# Side chains at a nanobody interface with a Tsi6 domain

An aspartate on a helix, a few residues from a patch of leucine, alanine and threonine, marks this site on the Tsi6 domain-containing protein from Agarivorans. The binder was a 113-residue nanobody. Every structure and every effect on binding described here was computed, and none was measured.

Target sequence (possibly one domain of the protein): MNYSKLSASSGLALVEFSKKNISSIEEAIYDSILAQLTFISDEAKQGRNPRTSLPKGKTFTYGVLASRNFASPEELKLKGLLDEVTSHLYPEDYQ

Starting nanobody: DVQLQASGGGSVQAGGSLRLSCVASQNTGTFLLMGWYRQVPGSQRERVALIVEDEIIYAGSVEGRFTISRDNAKNSIYLQMNNLKPEDSAVYYCRAINRNVYWGQGTQVTVSS

The predicted pose of the binder on its target:
């Protein structure tokens, strides 16, 4: 896992999502994605794998939340930032 | 569990200033996102000022007039609000995010013309 790339991509996503007005995305969905990005960024900055730092039985859901709820061009651009995070969080699924 | 305490609201005339404070109830380490939202009755909360990954983000309507700052040793953030306008009247909420999302209790800001 490349922690530097994971930290950079999750930090960028966190900033760009924070610029979004919450009125365009349901608040609960927005909050969940922000919390997950914050967790990933903090763990990556500490050199810890965010996947193993989750409590037992927990998983990341930001990808499903975005797939189910993002449709506009602006929202799909934000989803692209999450896809970049995923590529560094699950490098074994990307070549 | 973390609780956020917001304070510093009040009534001022247009052109006046206020300083809001928000203190976390426990030392929970570093929050990567902290900031201020505001809400007028009947509307959704709107972003005012955030500190995210050491980057500061302002709503366009407050940029140049409001200044957010953080004191990590005290787990506190502040909002200096200058040149207040009647449209800044709202309940102001602080927010913090680590592994969880936390909201503070609101503090009322009222700006009369």
């Amino acid at each position: 896992m490349n922690y530097s790339k994971l930290s950079a991509s999750s930090g960028l996503a966190l900033v760009e999502f924070s610029k979004k007005n919450i009125s365009s995305i349901e608040e609960a969905i927005y909050d969940s994605i922000l919390a997950q990005l914050t967790f990933i960024s903090d763990e990556a900055k500490q050199g810890r794998n965010p996947r193993t730092s989750l409590p037992k039985g927990k998983t990341f859901t930001y990808g499903v939340l975005a797939s189910r709820n993002f449709a506009s061009p602006e929202e799909l651009k934000l989803k692209g930032l999450l896809d970049e995070v995923t590529s560094h969080l699950y490098p074994e699924d990307y070549q | 569990d973390v609780q956020l305490q917001a304070s510093g609201g009040g009534s001022v005339q247009a052109g006046g200033s206020l300083r809001l404070s928000c203190v976390a109830s426990q030392n929970t380490g570093t929050f990567l996102l902290m900031g201020w939202y505001r809400q007028v009755p009947g509307s959704q909360r709107e972003r005012v000022a955030l500190i995210v990954e050491d980057e500061i983000i302002y709503a366009g309507s407050v940029e140049g007039r409001f200044t957010i700052s953080r004191d990590n040793a005290k787990n506190s953030i502040y909002l200096q609000m200058n040149n207040l306008k009647p449209e800044d009247s709202a309940v102001y909420y602080c927010r913090a995010i680590n592994r969880n999302v936390y909201w503070g209790q609101g503090t009322q800001v009222t700006v009369s013309s």

Residues are numbered sequentially along each chain, with no antibody numbering scheme. The aspartate, target D31, initially paired with binder R95 in CDR3, while CDR2 lay against target L14, V15, S18 and K19. Each variant changed the nanobody and was compared with the working design, the best one up to that point.

## 1. R95K

As far as predicted binding went, R95K was highly beneficial, and it entered the working design. Lysine kept the salt bridge that arginine had made from CDR3 to target D31, and a new one appeared between framework R45 and target E27. The smaller charged group may have let the nanobody settle where both pairs could form.

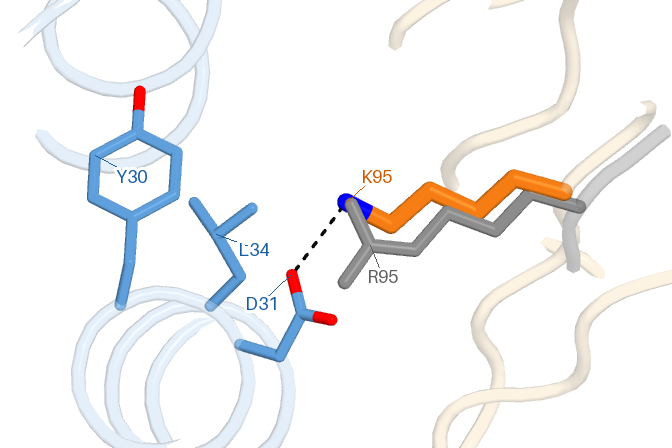
R95K near target Y30, D31 and L34, with the old side chain gray, the new one orange and target residues blue. These views use one predicted model apiece and draw its polar contacts as dashes; the text counts only contacts that most of the models share.

## 2. K95S

According to the prediction, the K95S variant bound far worse than the working design. The nanobody could no longer be placed reliably on the target. Serine is short and uncharged, so it presumably had no way to replace the salt bridge to target D31.

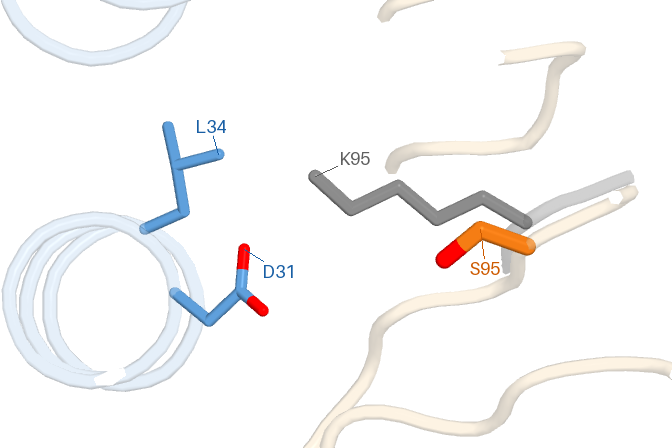
K95S with target D31 and L34.

## 3. L50M, E55L and V101T

With L50M, E55L and V101T, predicted affinity was much lower. Binder L50 had rested against target S18, E55 had grazed target V15 and K19, and V101 had touched target D31. The variant gave no trustworthy complex to inspect, and the loss could not be assigned to any one change.

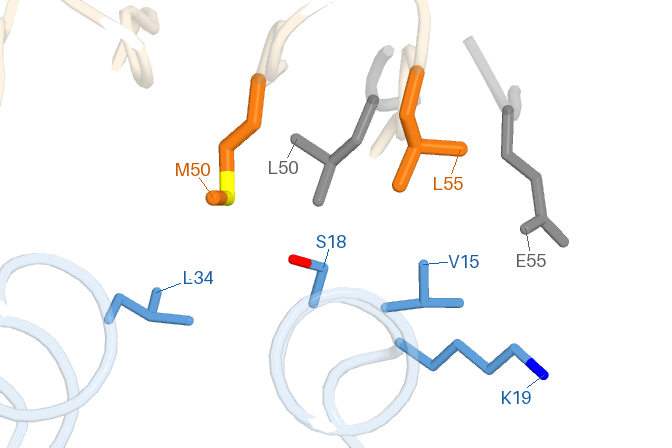
E55L and L50M with target V15, S18, K19 and L34.

## 4. L32F, I57S and R99L

For modelled binding, the combination of L32F, I57S and R99L was very detrimental. Beforehand, binder L32 had met target T38, I57 had covered target S18 and K19, and R99 had leaned on target F39. Afterwards the binding arrangement was uncertain. Contacts in every CDR had been altered at once, leaving the cause unresolved.

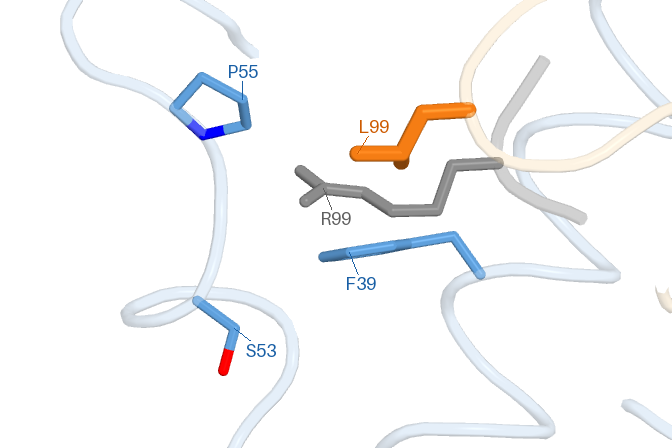
R99L with target F39, S53 and P55.

## 5. L32V

The L32V variant was predicted to bind worse than the working design. This CDR1 side chain moved from target T38 to L34 as the whole nanobody shifted. Binder Y37 gained a hydrogen bond to target E27, and R47 reached target I22. However, binder R45 lost its salt bridge, and R47 lost its hydrogen bonds to the backbone of target S18 and K19. The cost probably came from this repositioning.

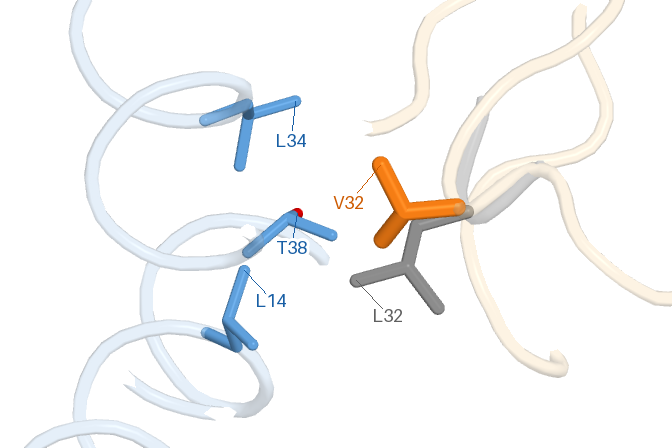
L32V with target L14, L34 and T38, the old binder laid onto the new pose.

## 6. L33Y

L33Y gave higher predicted affinity and joined K95 in the working design. Leucine at this CDR1 position had only brushed target S18 and L34, whereas tyrosine packed against L34. The larger aromatic ring plausibly filled spare room beside that hydrophobic side chain. Nearby, binder V52 took over from L50 in packing against target S18.

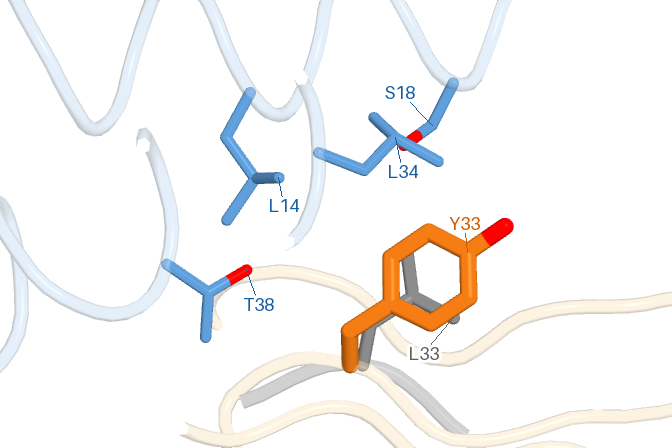
L33Y with target L14, S18, L34 and T38.

## 7. L32D, I57A and R99H

In the model, L32D, I57A and R99H together were strongly detrimental to binding. Binder D32 touched target L14 and T38 but put a negative charge near target D42. A57 gave up isoleucine's hold on target S18 and K19, and H99 stayed on target F39 without arginine's salt bridge to target E43. Any of these could have contributed, and a new backbone hydrogen bond from binder N98 to target T38 did not compensate.

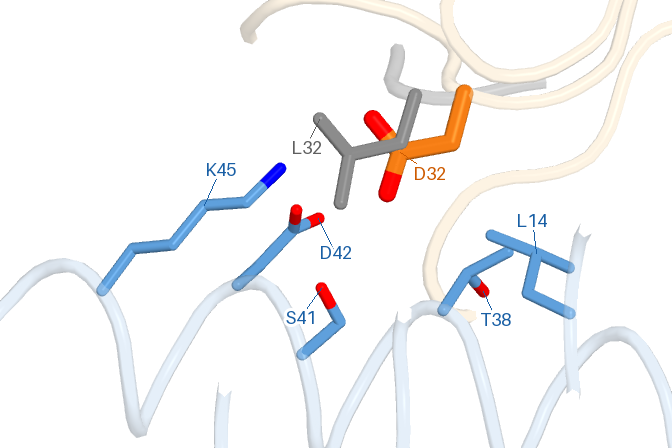
L32D with target L14, T38, S41, D42 and K45.

## 8. E55G

The prediction had the E55G variant binding less well than the working design. In that design, E55 of CDR2 formed a salt bridge with target K19, while glycine made no lasting contact. Losing the charge pair was the likeliest cause, although glycine can also loosen a loop.

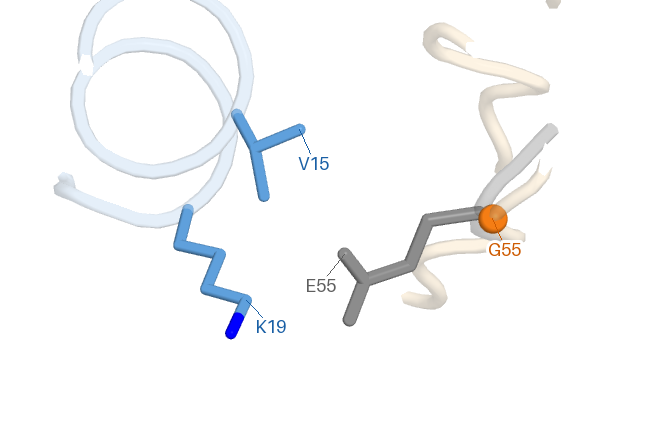
E55G with target V15 and K19.

## 9. D54S

Predicted affinity with D54S was similar to that of the working design, and the change was not kept. Neither aspartate nor serine engaged the target consistently. Unlike its CDR2 neighbour E55, binder D54 had no charged partner to lose.

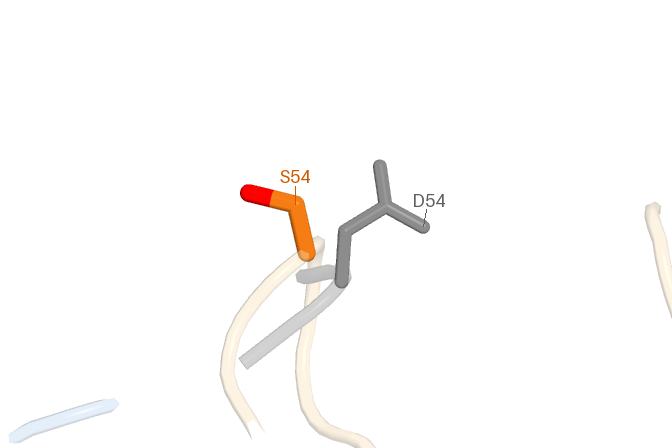
D54S, with no target residue close enough to be drawn.

## 10. L32S

As far as computed binding went, L32S was neutral, so leucine stayed. Serine traded packing against target T38, S41 and D42 for a hydrogen bond to D42, while binder E53 came close to that same negative charge. Gains and losses may have balanced. The position evidently did not require a hydrophobic side chain.

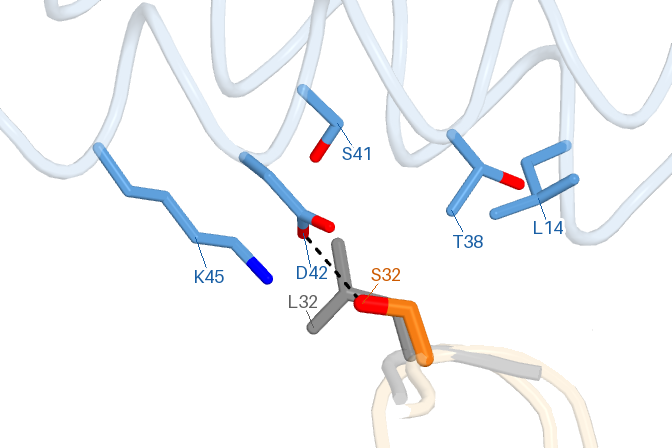
L32S with target L14, T38, S41, D42 and K45.

## 11. V52T

According to the model, the V52T variant bound much more weakly than the working design. Valine in CDR2 had nestled against target L14, V15 and S18, and with threonine no dependable complex emerged. The two side chains are nearly the same shape, which suggested that a hydroxyl was unwelcome on this largely nonpolar patch.

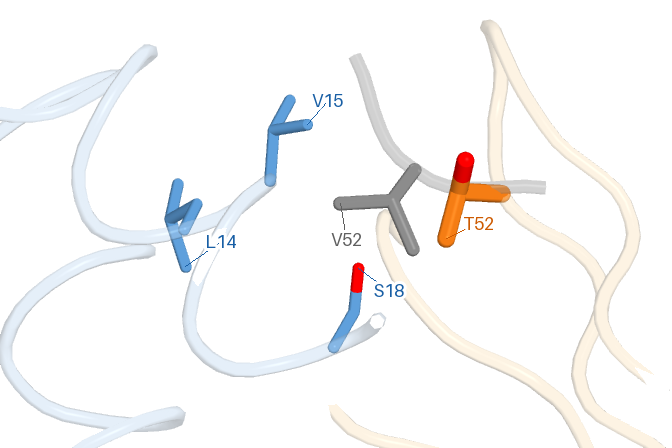
V52T with target L14, V15 and S18.

## 12. V52Q

For V52Q, expected affinity was far lower. Again the model could not settle on a placement. Glutamine is both longer and more polar than valine, so crowding may have added to the cost of burying a polar group against target L14 and V15.

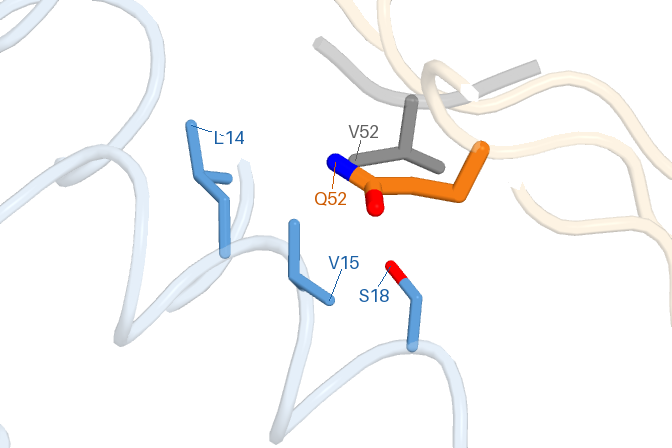
V52Q with target L14, V15 and S18.

## 13. L50T, E55G and I97V

Taken together, L50T, E55G and I97V were highly detrimental to predicted binding. Binder T50 skimmed target S18 as leucine had, and V97 kept isoleucine's contacts with target L34, A35 and T38. The clear loss was the salt bridge from binder E55 to target K19. E55G alone had cost less, and the contacts did not explain the additional drop.

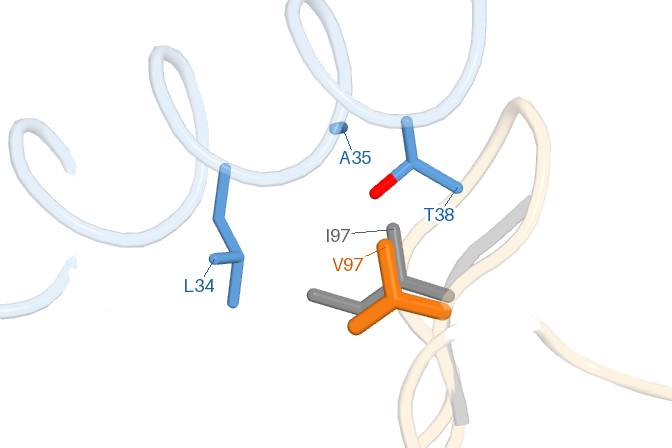
I97V with target L34, A35 and T38.

## 14. K95R

The K95R variant was computed to bind worse than the working design. Arginine still paired with target D31, but the salt bridge between binder R45 and target E27 disappeared. This mirrored variant 1, now with Y33 present, and supported the idea that the residue at position 95 influenced how the framework met the target.

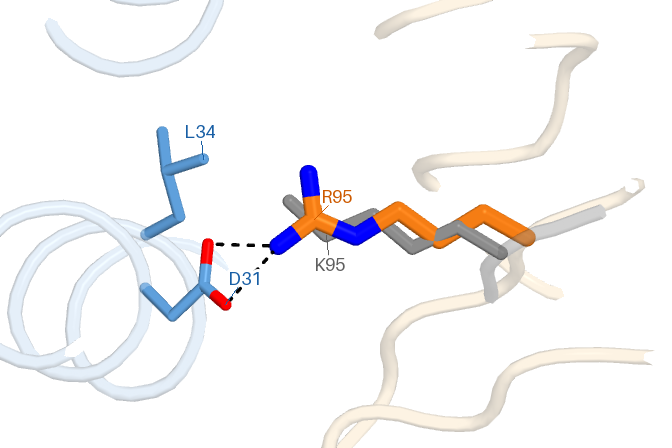
K95R with target D31 and L34.

## 15. T30S, Y33V and I56L

With T30S, Y33V and I56L, modelled affinity fell sharply. Binder positions 30 and 56 had no stable contact with the target before or after. V33 touched target L14 instead of L34, and binder V52 lost target S18. Removal of the ring was the natural suspect, though this variant did not isolate it.

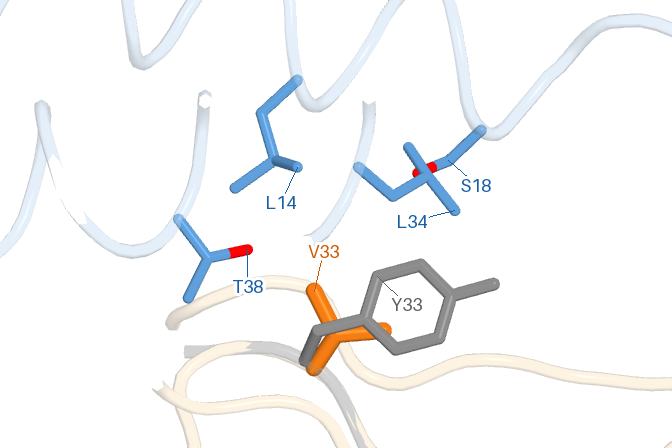
Y33V with target L14, S18, L34 and T38.

## 16. I97T

Where predicted binding was concerned, I97T was detrimental. Threonine in CDR3 retained target A35 and T38 but lost L34, and binder R99 came near the like charge of target R48. A smaller, more polar side chain probably suited the hydrophobic surface of target L34 less well.

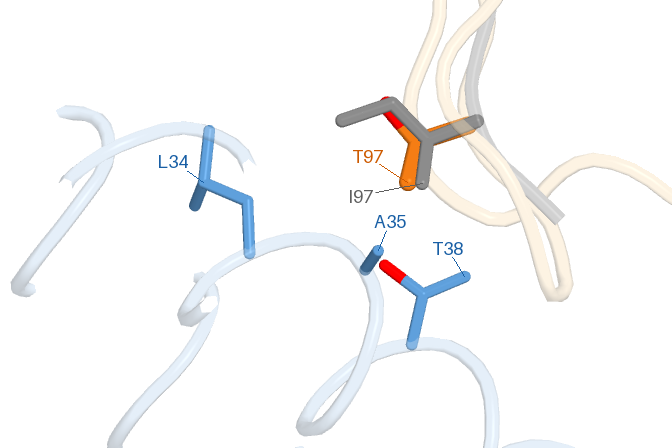
I97T with target L34, A35 and T38.

## 17. M34V, E53L and I97V

According to the prediction, the variant with M34V, E53L and I97V bound better than the working design, and all three changes were carried forward. Binder position 34 stayed out of steady contact, and V97 preserved the packing on target L34, A35 and T38. Binder L53 kept glutamate's contacts with target G11 and L14, but not its contact with V15, hydrogen bond to S41 or salt bridge to K45.

Elsewhere, framework W103 gained a hydrogen bond to target D31, while binder V52 lost target S18 and R99 lost target E43. Leucine may have suited the nonpolar surface around target L14, but no single change could be credited.

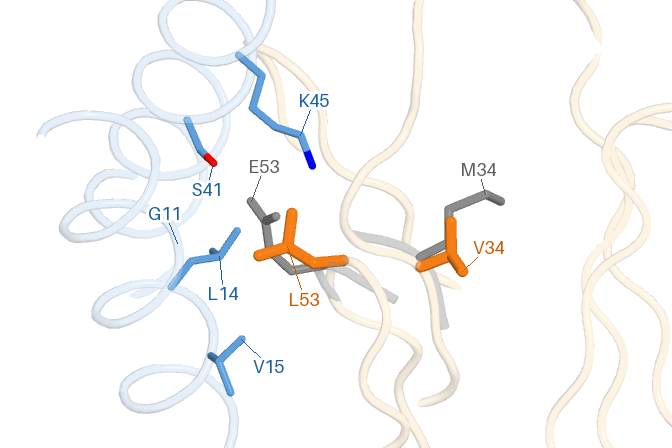
E53L and M34V with target G11, L14, V15, S41 and K45.

## 18. I57D

I57D left predicted affinity much lower than in the working design. Isoleucine in CDR2 had covered target S18 and K19. Aspartate touched only K19, without forming a salt bridge, and binder R47 lost its hydrogen bond to the backbone of target S18. Although binder Y33 now reached S18, the carboxylate seemed a poor substitute for a nonpolar side chain lying along this helix.

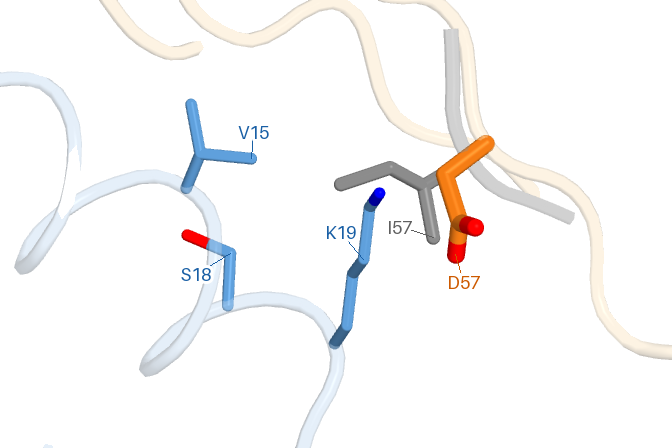
I57D with target V15, S18 and K19.

## What this target wants from a binder

The best design overall was variant 17, carrying L33Y, M34V, E53L, R95K and I97V. It had a confidently modelled interface and was predicted to bind far better than the starting nanobody.

Final nanobody: DVQLQASGGGSVQAGGSLRLSCVASQNTGTFLYVGWYRQVPGSQRERVALIVLDEIIYAGSVEGRFTISRDNAKNSIYLQMNNLKPEDSAVYYCKAVNRNVYWGQGTQVTVSS

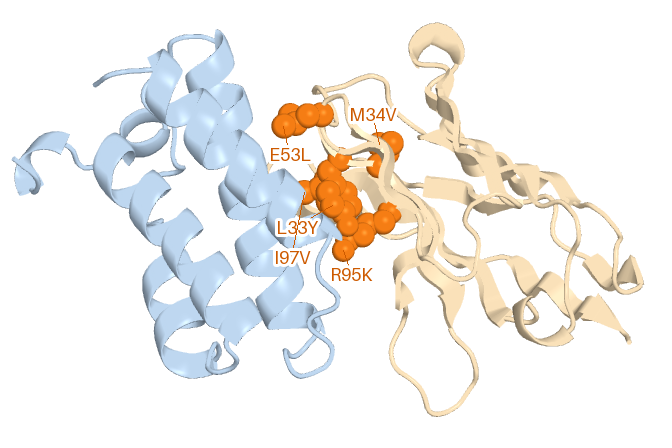
The final complex, with the target pale blue, the binder pale orange and side chains that differ from the start as orange spheres.

The predictions favored a nonpolar centre: binder V52 on target L14 and V15, I57 on target S18 and K19, and the ring of Y33 on target L34. Valine or isoleucine at binder position 97 covered target L34, A35 and T38. L53 fitted against target G11 and L14, though it was never tested alone.

Around that centre they favored matched charges, with lysine rather than arginine at binder position 95 for target D31, and E55 for target K19. The framework also took part, through R45 pairing with target E27, R47 bonding to the backbone of target S18 and K19, and W103 bonding to target D31. Binder positions 32 and 54 tolerated serine.

The predictions argued against polar replacements at binder positions 52, 57 and 97, against removing the charge at 95 or 55, and against valine at 32, which displaced the nanobody.